The starting design is an 81-residue minibinder against an ABM domain-containing protein. Its first helix lies against a target helix, while the following loop and two strands reach a neighboring target loop.

Target sequence: MFVRIVKMSFEPSKIDIFLKNFNNSKEKIRNTSGCRLLELYRDKNEPSIFFTYSYWESERDLENYRNSDLFKSVWAKTKVLFNDKPVAWSVDKVDSLP

Starting design: MLKSIIIEPKGENDFYVELEFGKISEEKVIKAMMEIYKDYADPEGVFMKLKDDNVIQIFVDGPAEEALEVVERFLRLLKSQ

Modelled complex:
Amino acid sequence: MFVRIVKMSFEPSKIDIFLKNFNNSKEKIRNTSGCRLLELYRDKNEPSIFFTYSYWESERDLENYRNSDLFKSVWAKTKVLFNDKPVAWSVDKVDSLP
Amino acid sequence: MLKSIIIEPKGENDFYVELEFGKISEEKVIKAMMEIYKDYADPEGVFMKLKDDNVIQIFVDGPAEEALEVVERFLRLLKSQ
Repeated sequence: MFVRIVKMSFEPSKIDIFLKNFNNSKEKIRNTSGCRLLELYRDKNEPSIFFTYSYWESERDLENYRNSDLFKSVWAKTKVLFNDKPVAWSVDKVDSLP
Repeated sequence: MLKSIIIEPKGENDFYVELEFGKISEEKVIKAMMEIYKDYADPEGVFMKLKDDNVIQIFVDGPAEEALEVVERFLRLLKSQ
């Protein structure tokens, strides 16, 4: 199991559109095979910056999702709302303290 | 109507394109961008933004052939609307 983090920066006037779109798709994304967590974060200081934080059982599960029609549709609708290039990381959990 | 095209190589696999129009619909631009993004899922591969209501900036992290293909397809998608 690993973590996928995606940083997104939106045109300020497009944030409400993004939030509506995410609300409509979040359950479909969460129910994708191999997805174990999906959270949306917003930067406290820069309100146009958001992060998705998700758990995936394997890199193949994430790759299968990223090649799916669901992802292609959701991503296309989201990426047009950005004011800067997105950045993404796939990371292993090195330590965790409950 | 398309007034000018600038294609600027930044490296072997790094291209900046600027398309300036006289008058263009934001709705048509967004629709064309969405169609292109369906085939370019890479977070960092192709990025497009509308500037000043009439300028499309396109950033391509890929070879010249890909940059030209993206430009041609974007223009075709706009024209077909």

Binder residues I30, M34 and Y37 gather around target V80, and binder F47 lies along target F82 to K85. Below, residues are the binder's unless marked as the target's. All structures and outcomes here are computed predictions, plausible but untested by experiment.

## Design 1

Y37 rests against target A76, K79 and V80, while K38 grazes target K72 and A76. P43 meets target P86, and F59 meets target K85. True or false: Y37E, K38Q, P43Q and F59Q would boost predicted affinity.

False; it drops sharply, and the binder has no reliable placement. Losing two aromatic contacts may contribute, but the four effects cannot be separated.

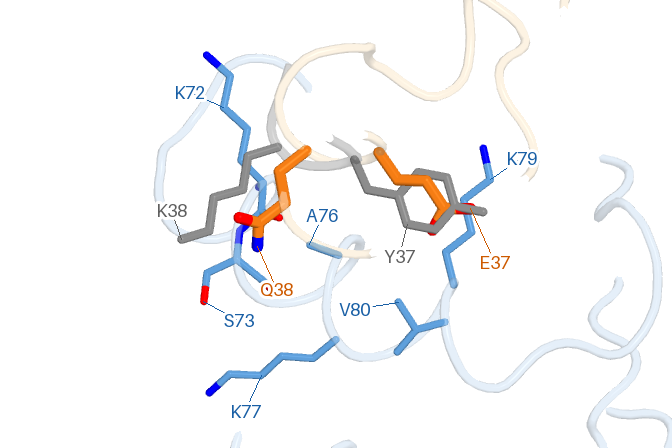
Y37E and K38Q are overlaid on the earlier pose, with old side chains gray, new ones orange and target residues, including K72, A76, K79 and V80, blue. These views use one predicted model apiece and draw its polar contacts as dashes; the text follows the consensus of the predictions, so the two can differ.

## Design 2

K49 hydrogen-bonds to the backbone of target N83. What's the likely effect of K49E?

Likely a loss in predicted binding, with an uncertain pose. Lysine can donate a hydrogen bond to a backbone carbonyl and glutamate cannot, which may explain it.

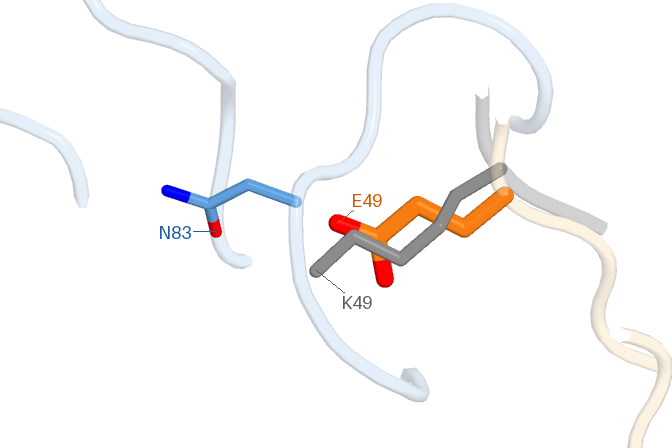
K49E is shown beside target N83.

## Design 3

I30 touches target V80 and F59 touches target K85, while G62 and A67 make no lasting target contact. Is the combination I30V, F59Y, G62L and A67V something I'd regret ordering?

No, predicted binding improves, and this becomes the current lead. V30 and Y59 keep the same partners, and L62 and V67 remain outside the interface. K38 now presses on target A76, while A41 leaves target F71. The binder may settle differently, but no single substitution can take the credit.

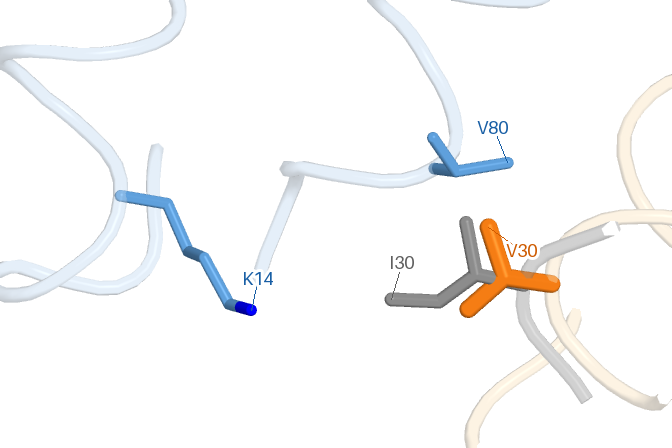
I30V is shown with target K14 and V80.

## Design 4

Y37 sits on the target helix, and E44 skims target P86 to A88. V46 shares a backbone hydrogen bond with target K79, and F47 covers target F82 to K85. Could Y37L, E44I, V46S and F47S weaken the interaction?

Yes, they are predicted to weaken it greatly, leaving no dependable pose. Removing rings from both main contact patches is a plausible cause.

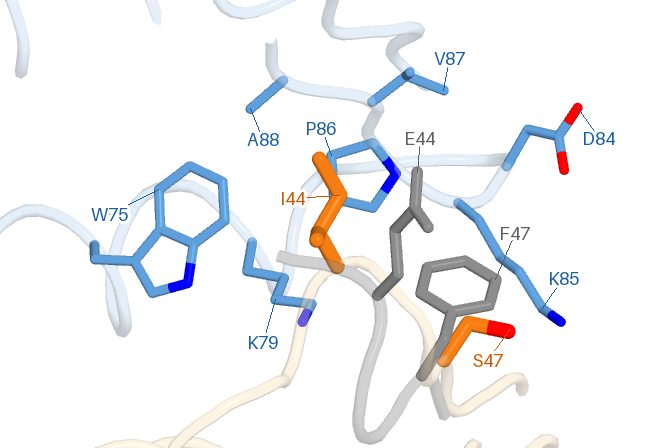
F47S and E44I are overlaid on the earlier pose near target K79 and D84 to A88.

## Design 5

In the current lead, E26 brushes target K14 and E44 skims target P86 to A88. P43 contacts target K79 and A88, and K49 bonds to target N83. True or false: E26D, P43K, E44D and K49L would raise modelled affinity.

False; it falls steeply, and the placement becomes unclear. Leucine cannot replace lysine's hydrogen bond, and losing proline may loosen the loop.

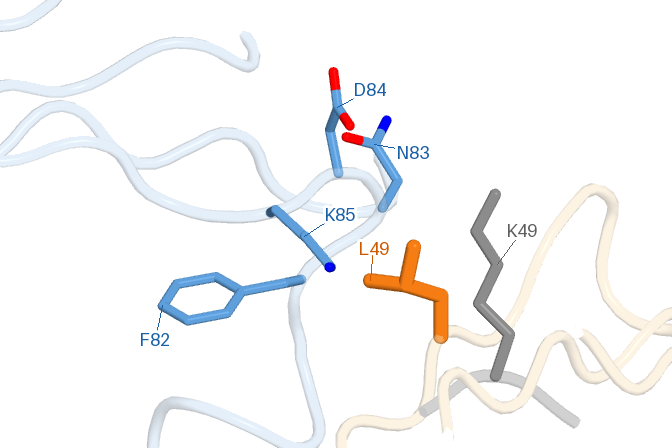
K49L is shown with target F82 to K85.

## Design 6

M34 and Y37 both touch target A76 and V80. A41 has backbone hydrogen bonds with target R66 and W75, and P43 contacts target K79 and A88. What's the likely effect of M34F, Y37I, A41L and P43F?

Likely a large loss in computed binding. No convincing pose emerges, perhaps because three bulkier side chains crowd the interface while the tyrosine ring disappears.

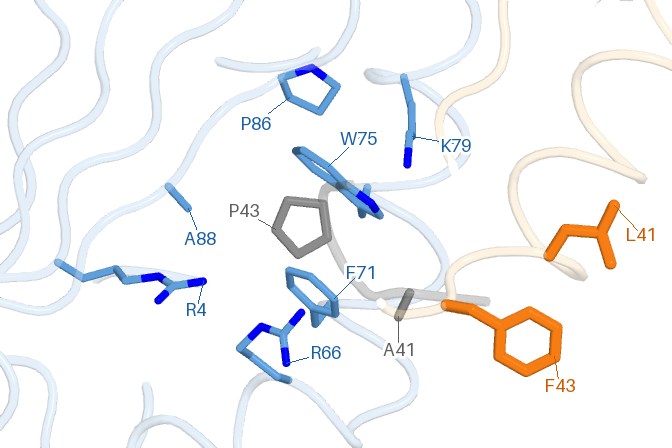
P43F and A41L are overlaid on the earlier pose near target R66, F71, W75 and A88.

## Design 7

V46 makes a backbone hydrogen bond with target K79. Would I regret ordering V46G?

Probably; predicted binding gets worse. The bond survives, and new contacts join M33, P43 and E44 to target V80, F71 and R4, respectively. However, M34 loses target V80, K38 loses target A76, and A41 loses its bond to target W75. Glycine may make the strand more flexible and let the interface shift.

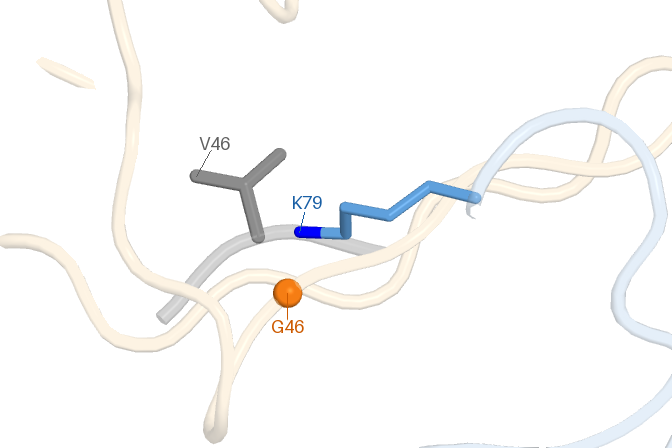
V46G is shown beside target K79.

## Design 8

Y37 lies across target A76, K79 and V80. Could Y37E alone weaken the interaction?

Yes, severe weakening is predicted, with no trustworthy pose. Despite the nearby target lysine, this patch seems to favor a broad ring over a negative charge, since alanine, valine and lysine's carbon chain offer a nonpolar surface.

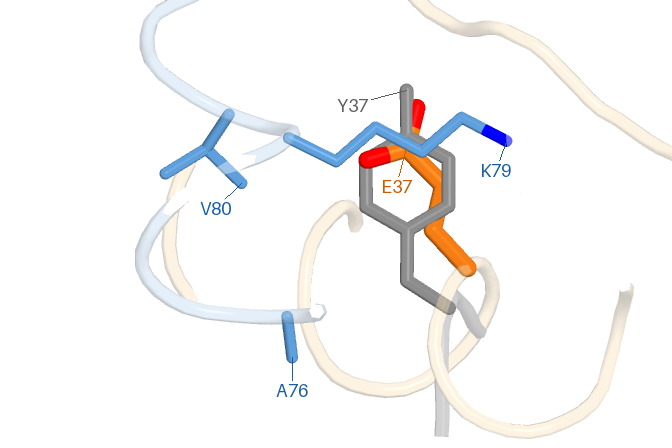
Y37E is overlaid on the earlier pose against target A76, K79 and V80.

## Design 9

K38 leans on target K72 and A76, while F47, K49 and Y59 engage the target's F82 to K85 loop. True or false: K38R, F47V, K49N and Y59F would boost predicted affinity.

False; it goes far down, and the pose is unresolved. The starting design accommodates F59, so suspicion falls more on the shortened side chains at 47 and 49.

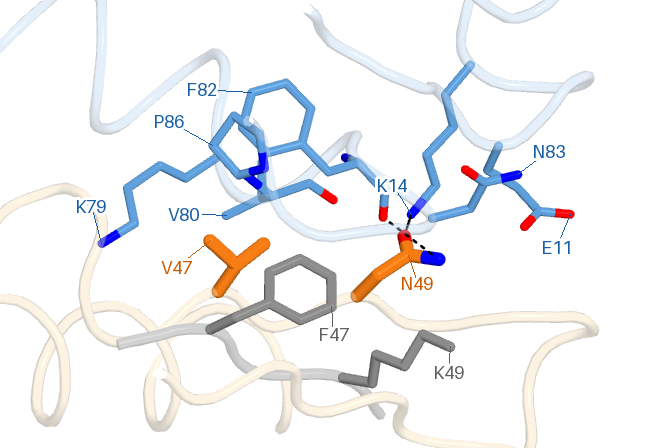
F47V and K49N are shown near target K79, F82, N83 and P86.

## Design 10

F47 spans target F82, N83, D84 and K85. What's the likely effect of F47N?

Likely a heavy loss in modelled binding, and the binder cannot be placed reliably. Small, polar asparagine probably cannot cover this loop as the flat phenyl ring does.

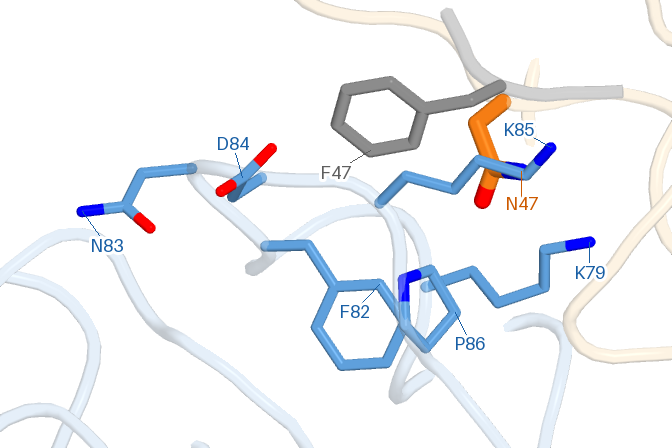
F47N is shown with target K79 and F82 to P86.

## Design 11

Y37 and K38 touch the target helix, and F47 touches the target loop. D42 has a salt bridge with target R66 and a backbone bond with target K79. Would I regret ordering Y37F, K38V, D42N and F47E?

Probably; predicted binding gets much worse, with no settled pose. Glutamate at 47 is a reasonable suspect given F47N, though N42 also gives up the charge needed for a salt bridge.

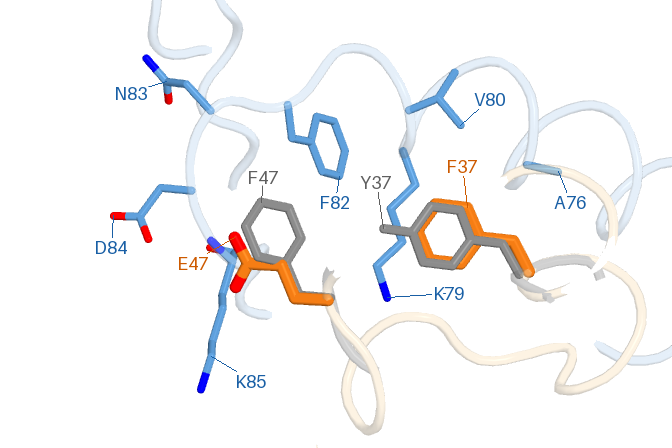
F47E and Y37F are overlaid on the earlier pose near target A76, V80 and F82 to K85.

## Design 12

D42 pairs with target R66, F47 lines the target loop, K49 bonds to target N83, and Y59 meets target K85. Could D42I, F47Y, K49S and Y59D weaken the interaction?

Yes, it is expected to weaken greatly, and the placement is uncertain. Losing a charge pair, a long hydrogen-bond donor and the ring at 59 could each matter, so Y47 cannot be judged alone.

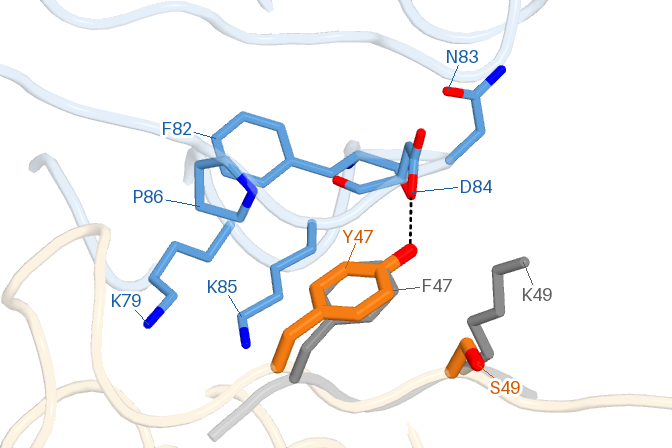
F47Y and K49S are shown with target F82 to P86.

## Design 13

Y37 and V46 both contact target K79, while K49 and Y59 meet target N83 and K85, respectively. True or false: Y37A, V46Q, K49S and Y59H would increase computed affinity.

False; it declines sharply, leaving no clear pose. Alanine probably leaves much of tyrosine's patch uncovered, although the other substitutions may add to the loss.

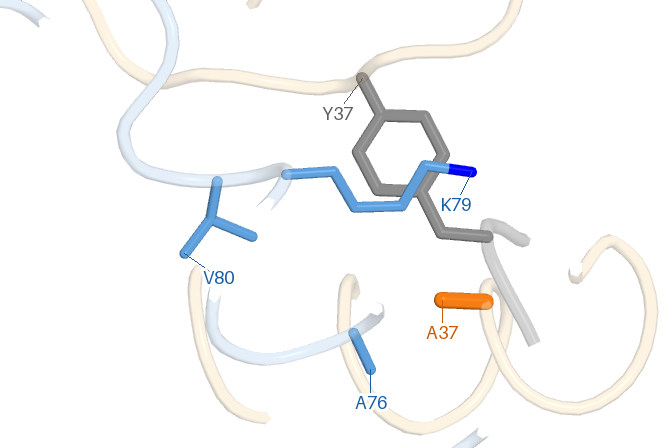
Y37A is shown against target A76, K79 and V80.

## Design 14

V30 nestles against target V80. What's the likely effect of V30F?

Likely a loss in predicted binding. F30 touches target K14 instead, and K38 slips off target A76. Both isoleucine and valine reach target V80 from here, suggesting that the ring is too bulky for that spot.

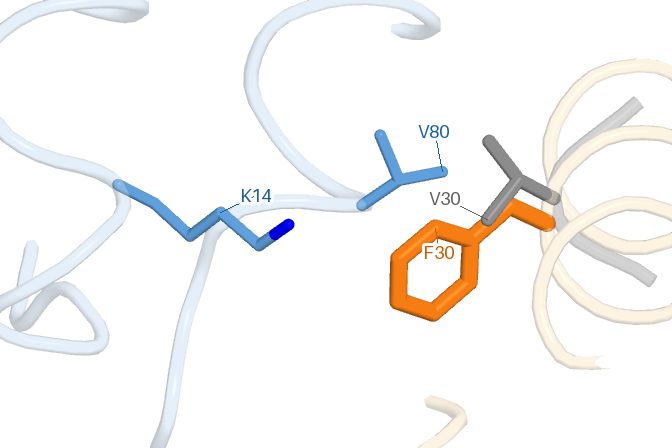
V30F is shown with target K14 and V80.

## Design 15

M33 grazes target V80, and M34 rests on target A76, K77 and V80. D42 pairs with target R66, and F47 covers the target loop. Is the set M33Y, M34Y, D42E and F47Y an order I'd regret?

Probably; modelled binding is far worse, without a credible pose. Rigid tyrosines may fit poorly where flexible methionines sit, but no substitution is isolated.

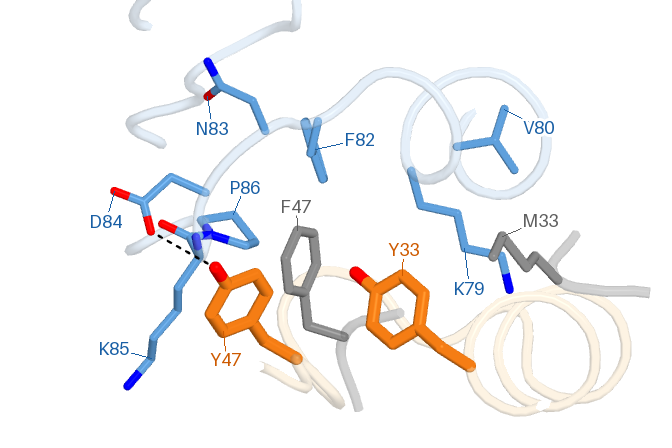
F47Y and M33Y are shown near target V80 and F82 to P86.

## Design 16

M33 and E44 touch the target only lightly, P43 contacts target K79 and A88, and K49 bonds to target N83. Could M33N, P43W, E44A and K49H weaken the interaction?

Yes, the prediction is a much weaker interaction with an undefined pose. Tryptophan may distort the loop, and histidine may lack lysine's reach.

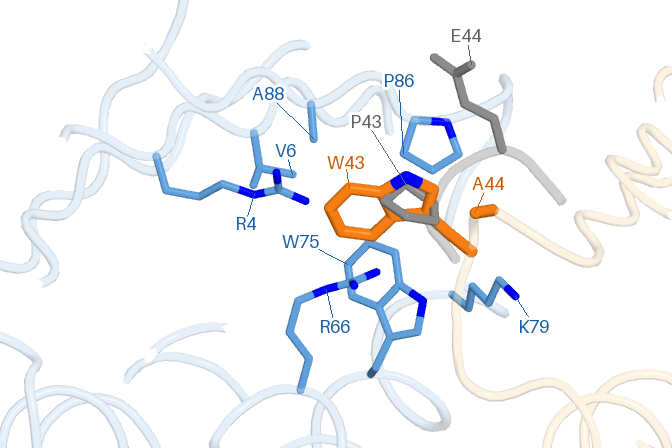
P43W and E44A are shown near target R4, W75, K79 and A88.

## Design 17

E44 only skims target P86, V87 and A88. True or false: E44I would boost predicted affinity.

False; it goes down. I44 makes no lasting target contact, and so small a contact change explains little. An exposed loop position may simply suit a polar residue.

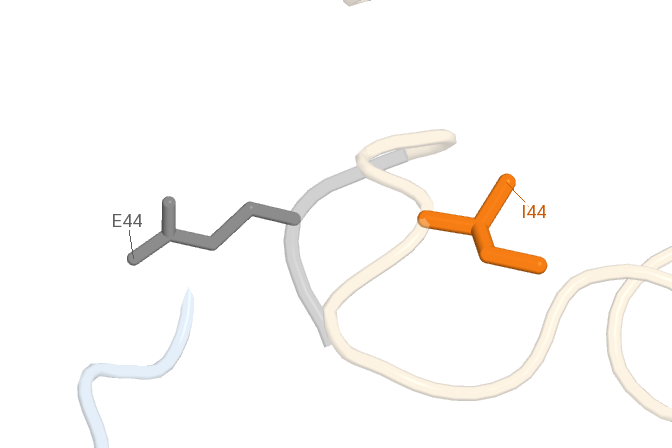
E44I is shown with the old binder overlaid on the new pose and no target residue close enough to draw.

## Design 18

A41 has backbone hydrogen bonds with target R66 and W75. What's the likely effect of A41T?

Likely a large gain in predicted binding, making this the current lead. T41 keeps the bond to target R66 and rests against target F71, although its bond to target W75 and the D42 salt bridge both disappear. Threonine's modest extra bulk may fill the space beside the target ring.

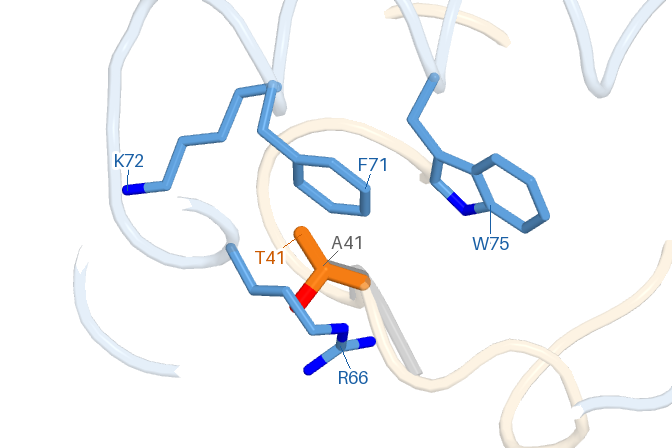
A41T is shown with target R66, F71, K72 and W75.

## What the target favors

Design 18 is the best overall, carrying I30V, A41T, F59Y, G62L and A67V. It is predicted to bind far better than the start, with a confidently modelled interface.

Final design: MLKSIIIEPKGENDFYVELEFGKISEEKVVKAMMEIYKDYTDPEGVFMKLKDDNVIQIYVDLPAEEVLEVVERFLRLLKSQ

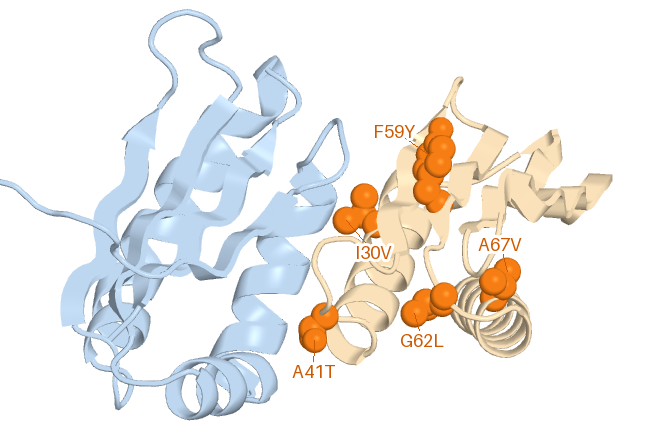
The final complex has the target in pale blue, the binder in pale orange and side chains that differ from the start as orange spheres.

The predictions favor two aromatic anchors: Y37 on target A76, K79 and V80, and F47 along target F82 to K85. Compact V30, flexible M34 and K38 support the first, and Y59 meets target K85 beside the second.

Between the anchors, they favor threonine at 41 against target F71, with D42, P43 and V46 making backbone hydrogen bonds to target K79. They also favor lysine over glutamate at 49, although K49 is not among the final design's main contacts.

They argue against replacing either anchor with a smaller polar residue, and against phenylalanine at 30, isoleucine at 44 or glycine at 46. Every combination that alters 37, 43 or 47 fares much worse, so the predictions favor preserving that core and making small changes beside it.